Biochemist: What is the starting design, and how does it sit? We have a nanobody against a DUF3024 domain-containing protein from Vibrio.

Target: MISELEWRRITKRAEELCHYRNESVPVAQGKACFDFGETHVVFSKAVFSVDSMHCSHMYDVAKLIFYKDKREWRLFVRRLSTNNEQPEWKPHTSTPRSQDPIQLIELIEKDKEECIWV

Starting nanobody: QVQLVESGGGLVQAGGSLRLSCAASGLFAFGLNMAWFRRAPGKEREFVAAILSFDDSTYYADSVKGRFTISRDHAKNTVSLQMNSLRPEDTAVYYCAALSPGFTFLHRPPEGYAYWGQGTRVTVSA

In silico complex, binder last:
């Protein structure tokens, strides 16, 4: 499984992403946050009430899933369809997987295709 | 799972000082945004102070600013609240609380905190 040391590395990098994004992006666009379990990391936008003191809604934007049998991480992005159907998870178009989860977190942070944090 | 245990409460006269401690333990108990809340008799829990995991930035309720200091010992995974110049209105049960790891920003409402200690009583006599 994923070691505690590796999890500290992953969660620290995820924390850095959220911290720096929240410094540069208006609160009205939602604050970046993440959660994780034994085999995944999920990034979300936290939408706050008018008083900016209560999180009223969480919207997941990206997730990393670890596949033990392949020993690799896969990146999924949540997309709203053009017909206003319910959001669905899709593999990231250009970089759907990596053995290094830090590379995927950096990709989420940069969001060059502007498809993650929309 | 994270377990939080407070210590250091007690009886003190107005103008005195106390130091509260909160030890965090358990799997994934590292890198947490931590806060102190308090509940006076007949009142709701109120925010006292917070320390953020990213850079140890500290934040205080206006009522305690300048008198209370929150700090962290990373090696022991312990957060402390030094309370100076205590007043009778500081009498309360003090709670240590932690956000889930992914919340890296200041959060004052108690409803968002995932982990709570059992509380330690502070009584400040006139």
């Amino acid at each position: 499984m994923i070691s505690e040391l590796e999890w500290r590395r992953i969660t620290k990098r995820a924390e850095e992403l959220c911290h720096y994004r929240n410094e540069s992006v208006p609160v009205a666009q939602g604050k970046a946050c993440f959660d994780f379990g034994e085999t995944h990391v999920v990034f979300s936008k936290a939408v706050f009430s008018v008083d900016s003191m209560h999180c009223s809604h969480m919207y997941d934007v990206a997730k990393l899933i670890f596949y033990k049998d392949k020993r690799e991480w896969r990146l999924f992005v949540r997309r709203l369809s053009t017909n206003n159907e319910q959001p669905e998870w899709k593999p990231h178009t250009s970089t759907p997987r990596s053995q290094d989860p830090i590379q995927l977190i950096e990709l989420i942070e940069k969001d060059k295709e502007e498809c993650i944090w929309v | 799972q994270v377990q939080l245990v407070e210590s250091g409460g007690g009886l003190v006269q107005a103008g005195g000082s106390l130091r509260l401690s909160c030890a965090a333990s358990g799997l994934f108990a590292f890198g947490l945004n931590m806060a102190w809340f308090r509940r006076a008799p007949g009142k709701e829990r109120e925010f006292v102070a917070a320390i953020l995991s990213f850079d140890d930035s500290t934040y205080y309720a206006d009522s305690v600013k300048g008198r209370f200091t929150i700090s962290r010992d990373h090696a022991k995974n312990t957060v402390s609240l030094q309370m100076n110049s205590l007043r009778p209105e500081d009498t309360a049960v003090y709670y240590c609380a932690a956000l889930s790891p992914g919340f890296t920003f200041l959060h004052r409402p108690p409803e968002g905190y995932a982990y709570w200690g059992q509380g330690t009583r502070v009584t400040v006599s006139a």

Structural biologist: Every structure and change in binding here is predicted rather than measured. Numbering runs sequentially along each chain, without an antibody scheme.

In the binder's CDR1, Phe28 rests on target Trp7 and Phe36, and Phe30 on target Glu4 and Arg8. In CDR2, Ser53 and Phe54 meet the target helix around Glu15. CDR3 follows the target's strands, with its Gly102 hydrogen-bonded to target Phe34, backbone to backbone.

Biochemist: What does Gly31 to Leu, in CDR1, do?

Structural biologist: It is predicted to bind far better and becomes the incumbent, the design that further changes build on. Glycine only grazes target Glu15, whereas leucine lies against Thr11, Glu15 and Phe36, probably filling space between helix and strand. Binder Leu27, Phe30 and Thr104 also gain contacts.

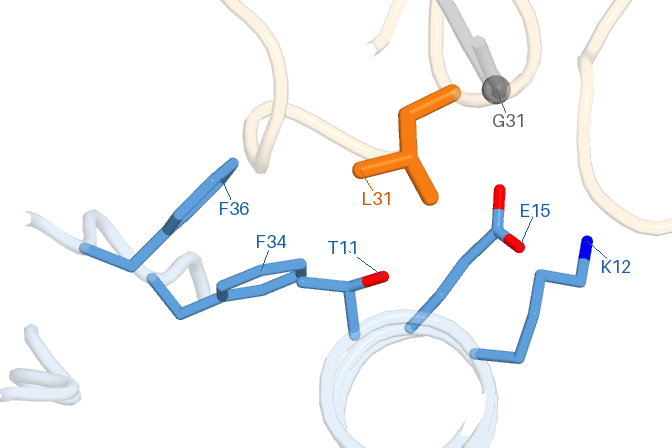
Gly31 to Leu, old residue in gray and new in orange, with target Thr11, Glu15 and Phe36 in blue. The close-ups each come from a single predicted structure, whose polar contacts are dashed; a bond that most other predictions lack is treated as absent in the text.

Biochemist: And Ser53 to Lys, in CDR2?

Structural biologist: That scores far below the incumbent. Serine hydrogen-bonds to target Glu15. Lysine could complement that charge, but the variant cannot be placed reliably, so crowding by the longer side chain is only a guess.

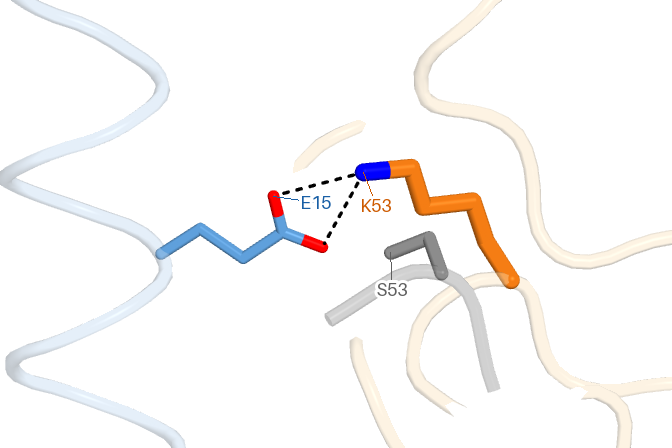
Ser53 to Lys, with target Glu15.

Biochemist: How does Phe30 to Asp fare in CDR1?

Structural biologist: It is predicted to destabilize the complex. The ring lies against target Arg8 and Lys12. Aspartate forms a salt bridge with Arg8 instead, and binder Leu31 loses target Glu15. Covering those long basic side chains seems worth more than pairing with one charge.

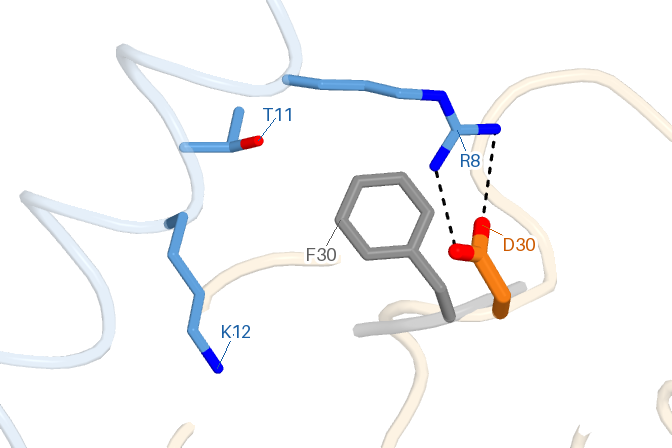
Phe30 to Asp, with target Arg8, Thr11 and Lys12.

Biochemist: What about Asp55 to Lys, in CDR2?

Structural biologist: It scores about level with the incumbent, which stays. Aspartate just brushes target His19, while lysine hydrogen-bonds to target Tyr20. That bond may merely replace one with water.

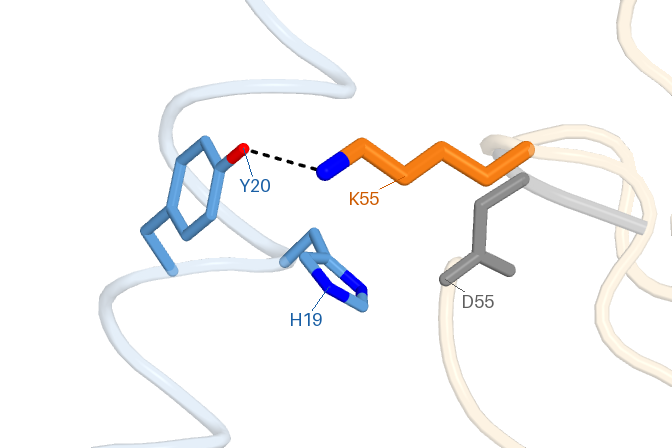
Asp55 to Lys, with target His19 and Tyr20.

Biochemist: Suppose CDR3 takes both Gly102 to Ile and His107 to Phe.

Structural biologist: The variant is predicted to bind worse. Isoleucine keeps the backbone bond to target Phe34 and adds packing against Phe34 and Phe36, while either ring at binder position 107 touches target Phe48. But the binder shifts, and CDR1 trades contacts with target Glu4, Lys12 and Glu15 for Gly37 and Glu38. Neither change can be blamed alone.

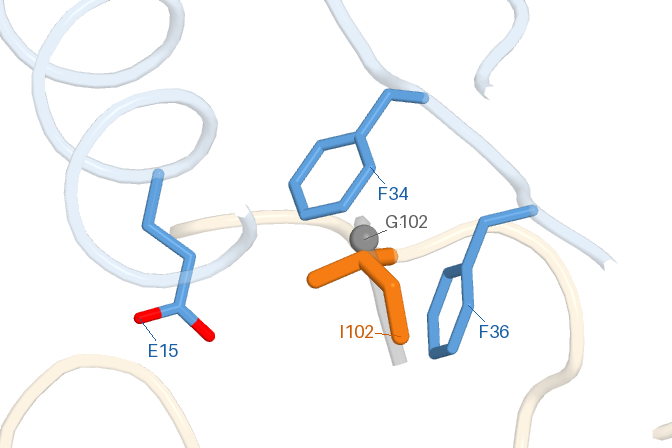
Gly102 to Ile, with target Glu15, Phe34 and Phe36.

Biochemist: Back in CDR1, Leu31 to Ile?

Structural biologist: It scores below the incumbent. Isoleucine still meets target Thr11 and Glu15 but misses Phe36. Branching nearer the backbone probably costs it the reach to the strand.

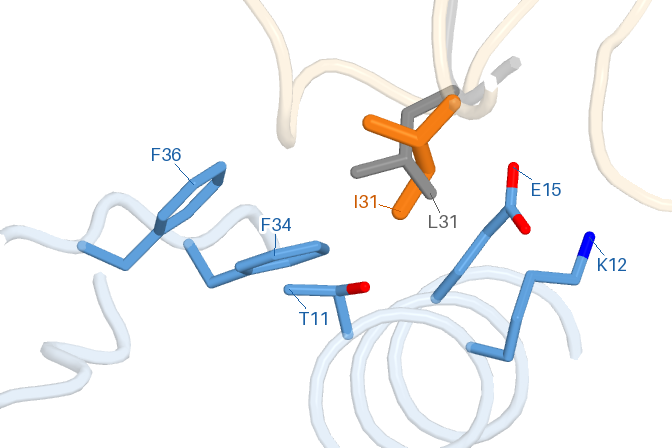
Leu31 to Ile, with target Thr11, Glu15 and Phe36.

Biochemist: What happens with Gly102 to Ala, in CDR3?

Structural biologist: It is predicted to destabilize the complex greatly. The backbone bond survives and the methyl touches target Phe34, yet binder Phe30 loses target Lys12, and binder Leu31 and the Phe54 backbone lose target Glu15. A side chain here may disturb the other loops' seating, though the contacts don't explain why this fares worse than the double variant with isoleucine.

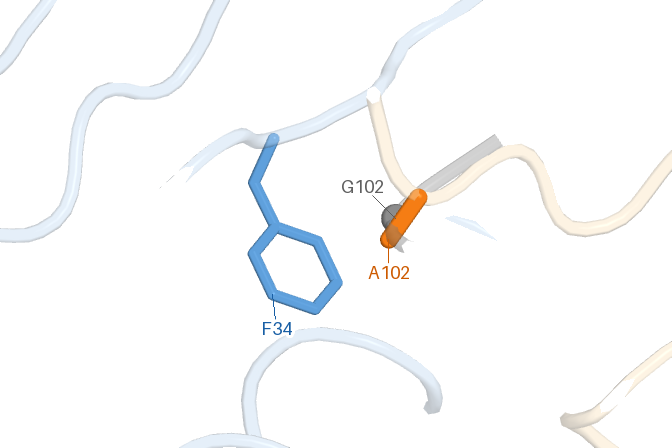
Gly102 to Ala, with target Phe34.

Biochemist: And Phe54 to Asn, in CDR2?

Structural biologist: That is predicted to bind far worse. Phenylalanine spreads over target Glu15, Glu16, His19 and Tyr20. No dependable placement emerges for the variant, but a small amide presumably cannot cover that much helix.

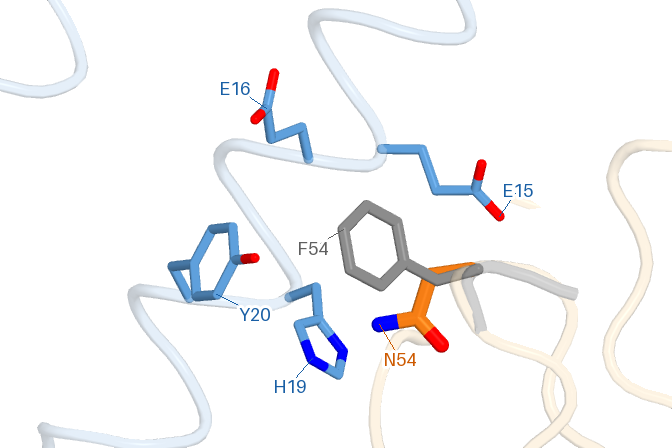
Phe54 to Asn, laid onto the earlier design's pose, with target Glu15, Glu16, His19 and Tyr20.

Biochemist: How about Phe28 to Ser in CDR1, together with Phe54 to Gly?

Structural biologist: The pair scores far below the incumbent. Serine keeps target Phe36 and hydrogen-bonds to Asp35 but gives up Trp7, and glycine makes no lasting contact. The binder shifts, with CDR1 exchanging helix contacts for ones around the strand. Losing either ring could contribute.

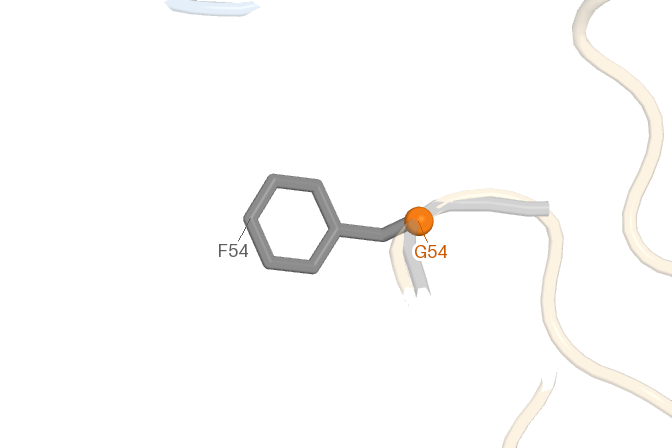
Phe54 to Gly, with the old binder laid onto the new pose and no target residue near enough to draw.

Biochemist: What does Ser100 to Arg do in CDR3?

Structural biologist: It is predicted to stabilize the complex, and joins Leu31 in the incumbent. Serine has no consistent partner, whereas arginine hydrogen-bonds to the backbone of target Phe34 and lies against Asp35. Its length probably brings the strand within reach, and its charge may suit the acidic neighbor.

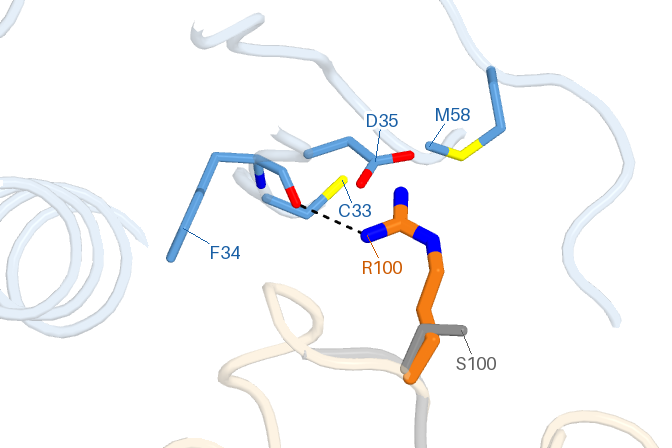
Ser100 to Arg, with target Cys33, Phe34, Asp35 and Met58.

Biochemist: And Phe30 to Gln, in CDR1?

Structural biologist: This variant is predicted to bind far worse. Where the ring covers target Arg8 and Lys12, glutamine only skims Arg8, and binder Leu27 and Leu31 each lose a helix contact. Like aspartate, it seems a poor substitute for a broad nonpolar face, and it has no salt bridge to compensate.

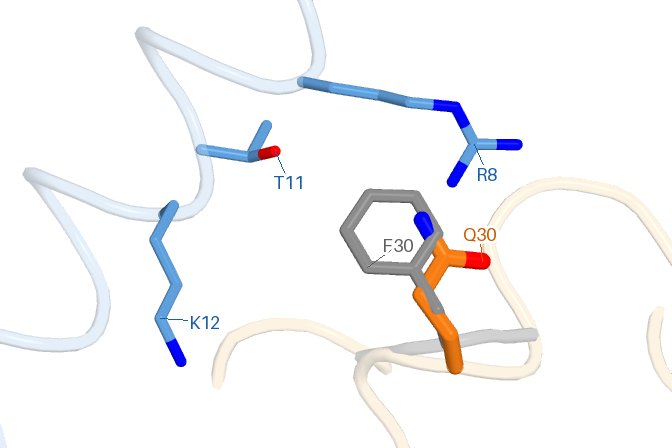
Phe30 to Gln, with target Arg8, Thr11 and Lys12.

Biochemist: Where does His107 to Asp, in CDR3, land?

Structural biologist: It scores about the same, so histidine stays. Histidine lightly touches target Phe48 and Met53. Aspartate hydrogen-bonds to target His54, and binder Arg108 gains a backbone bond to target Met53. Losses may offset this: binder Phe54 drops its backbone bond to target Glu15, and binder Phe103 leaves target Cys33.

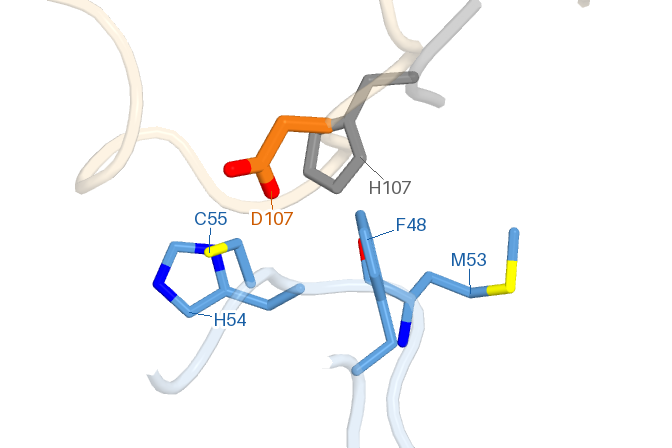
His107 to Asp, with target Phe48, Met53, His54 and Cys55.

Biochemist: What about Ser53 to Trp, in CDR2?

Structural biologist: It is predicted to destabilize the complex severely. Tryptophan leans on target Lys12 and Glu15, but Glu15 loses its hydrogen bonds to binder position 53 and the Phe54 backbone, along with its contact with binder Leu31. The bulk probably disrupts a snug polar site.

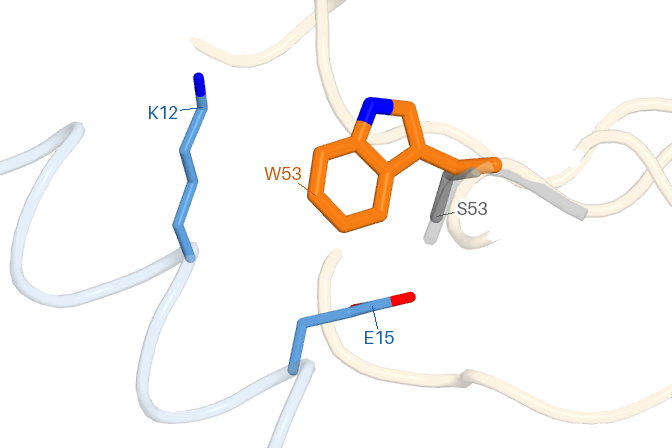
Ser53 to Trp, with target Lys12 and Glu15.

Biochemist: And Arg100 to His, in CDR3?

Structural biologist: That scores below the incumbent. Histidine loses the bond to target Phe34 and hardly reaches Asp35, although binder Leu31 picks up target Phe34. Like serine, it appears too short.

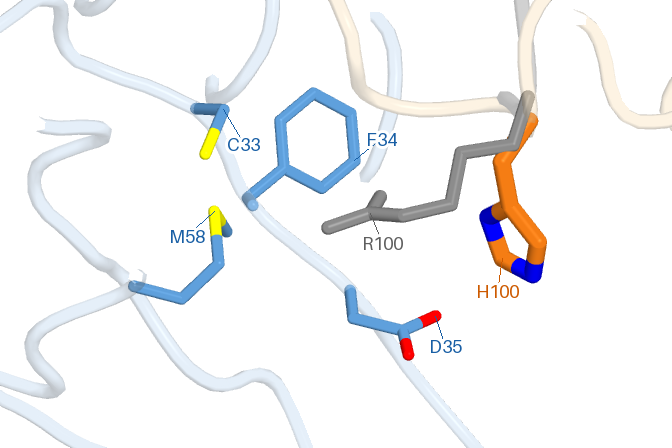
Arg100 to His, with target Cys33, Phe34, Asp35 and Met58.

Biochemist: Suppose Ser53 to Asn in CDR2 comes with His107 to Tyr in CDR3.

Structural biologist: The variant is predicted to bind far better and becomes the incumbent. Asparagine preserves the hydrogen bond to target Glu15. Tyrosine replaces histidine's glancing contacts by settling against target Phe48, His54 and Cys55 and hydrogen-bonding to the Cys55 backbone. Binder Asp55 gains packing against target His19, while binder Phe54 loses its backbone bond and Phe103 and Pro109 each lose a contact. Tyrosine's ring and hydroxyl offer a plausible explanation, but neither change appears alone, so the credit belongs to the pair.

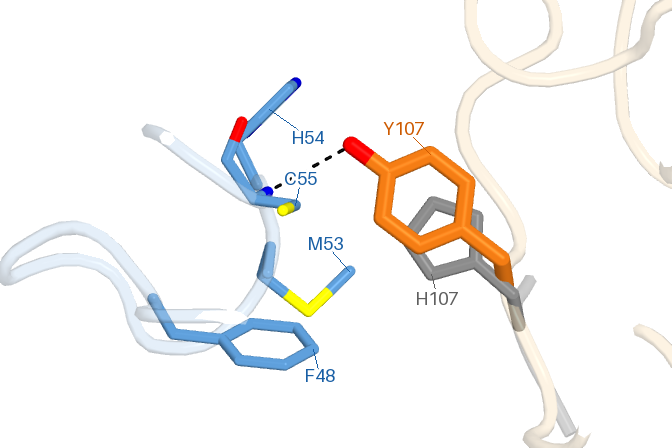
His107 to Tyr, with target Phe48, Met53, His54 and Cys55.

Biochemist: Which design comes out best overall?

Structural biologist: The one carrying Gly31 to Leu, Ser53 to Asn, Ser100 to Arg and His107 to Tyr. It is predicted to bind far better than the start, with a confidently modelled interface.

Its sequence: QVQLVESGGGLVQAGGSLRLSCAASGLFAFLLNMAWFRRAPGKEREFVAAILNFDDSTYYADSVKGRFTISRDHAKNTVSLQMNSLRPEDTAVYYCAALRPGFTFLYRPPEGYAYWGQGTRVTVSA

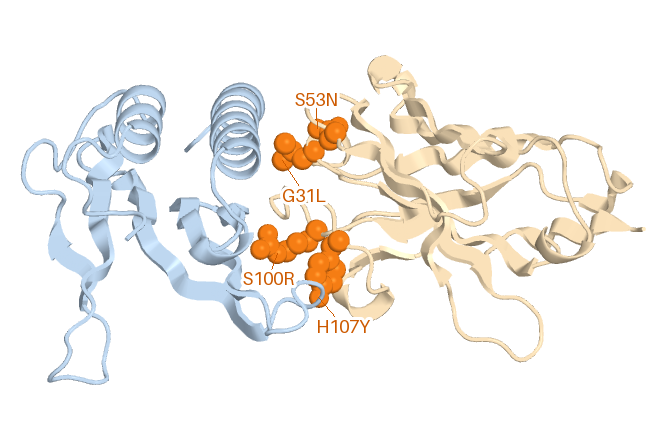
The whole final complex, target pale blue and binder pale orange, with side chains that differ from the start as orange spheres.

Biochemist: So what does this target want from a binder?

Structural biologist: Along the helix, the predictions favor broad nonpolar cover: binder Phe30 over target Arg8 and Lys12, binder Phe54 over the stretch from Glu15 to Tyr20, and binder Leu31 reaching across to target Phe36. Binder Phe28 also spans helix and strand, though its contribution is never isolated. Position 53 suits a compact, neutral hydrogen-bond partner for target Glu15.

Along the strands, they favor glycine at binder position 102 and a long donor, arginine, at 100, both bonding to the backbone of target Phe34. Binder Tyr107, against target Phe48 and the nearby loop, is favored in company with Asn53.

They argue against small or polar replacements for the binder's rings at 30 and 54, early branching at 31, long or bulky residues at 53, and a side chain at 102. An added hydrogen bond or salt bridge is no guarantee of better predicted binding, especially when it costs packing.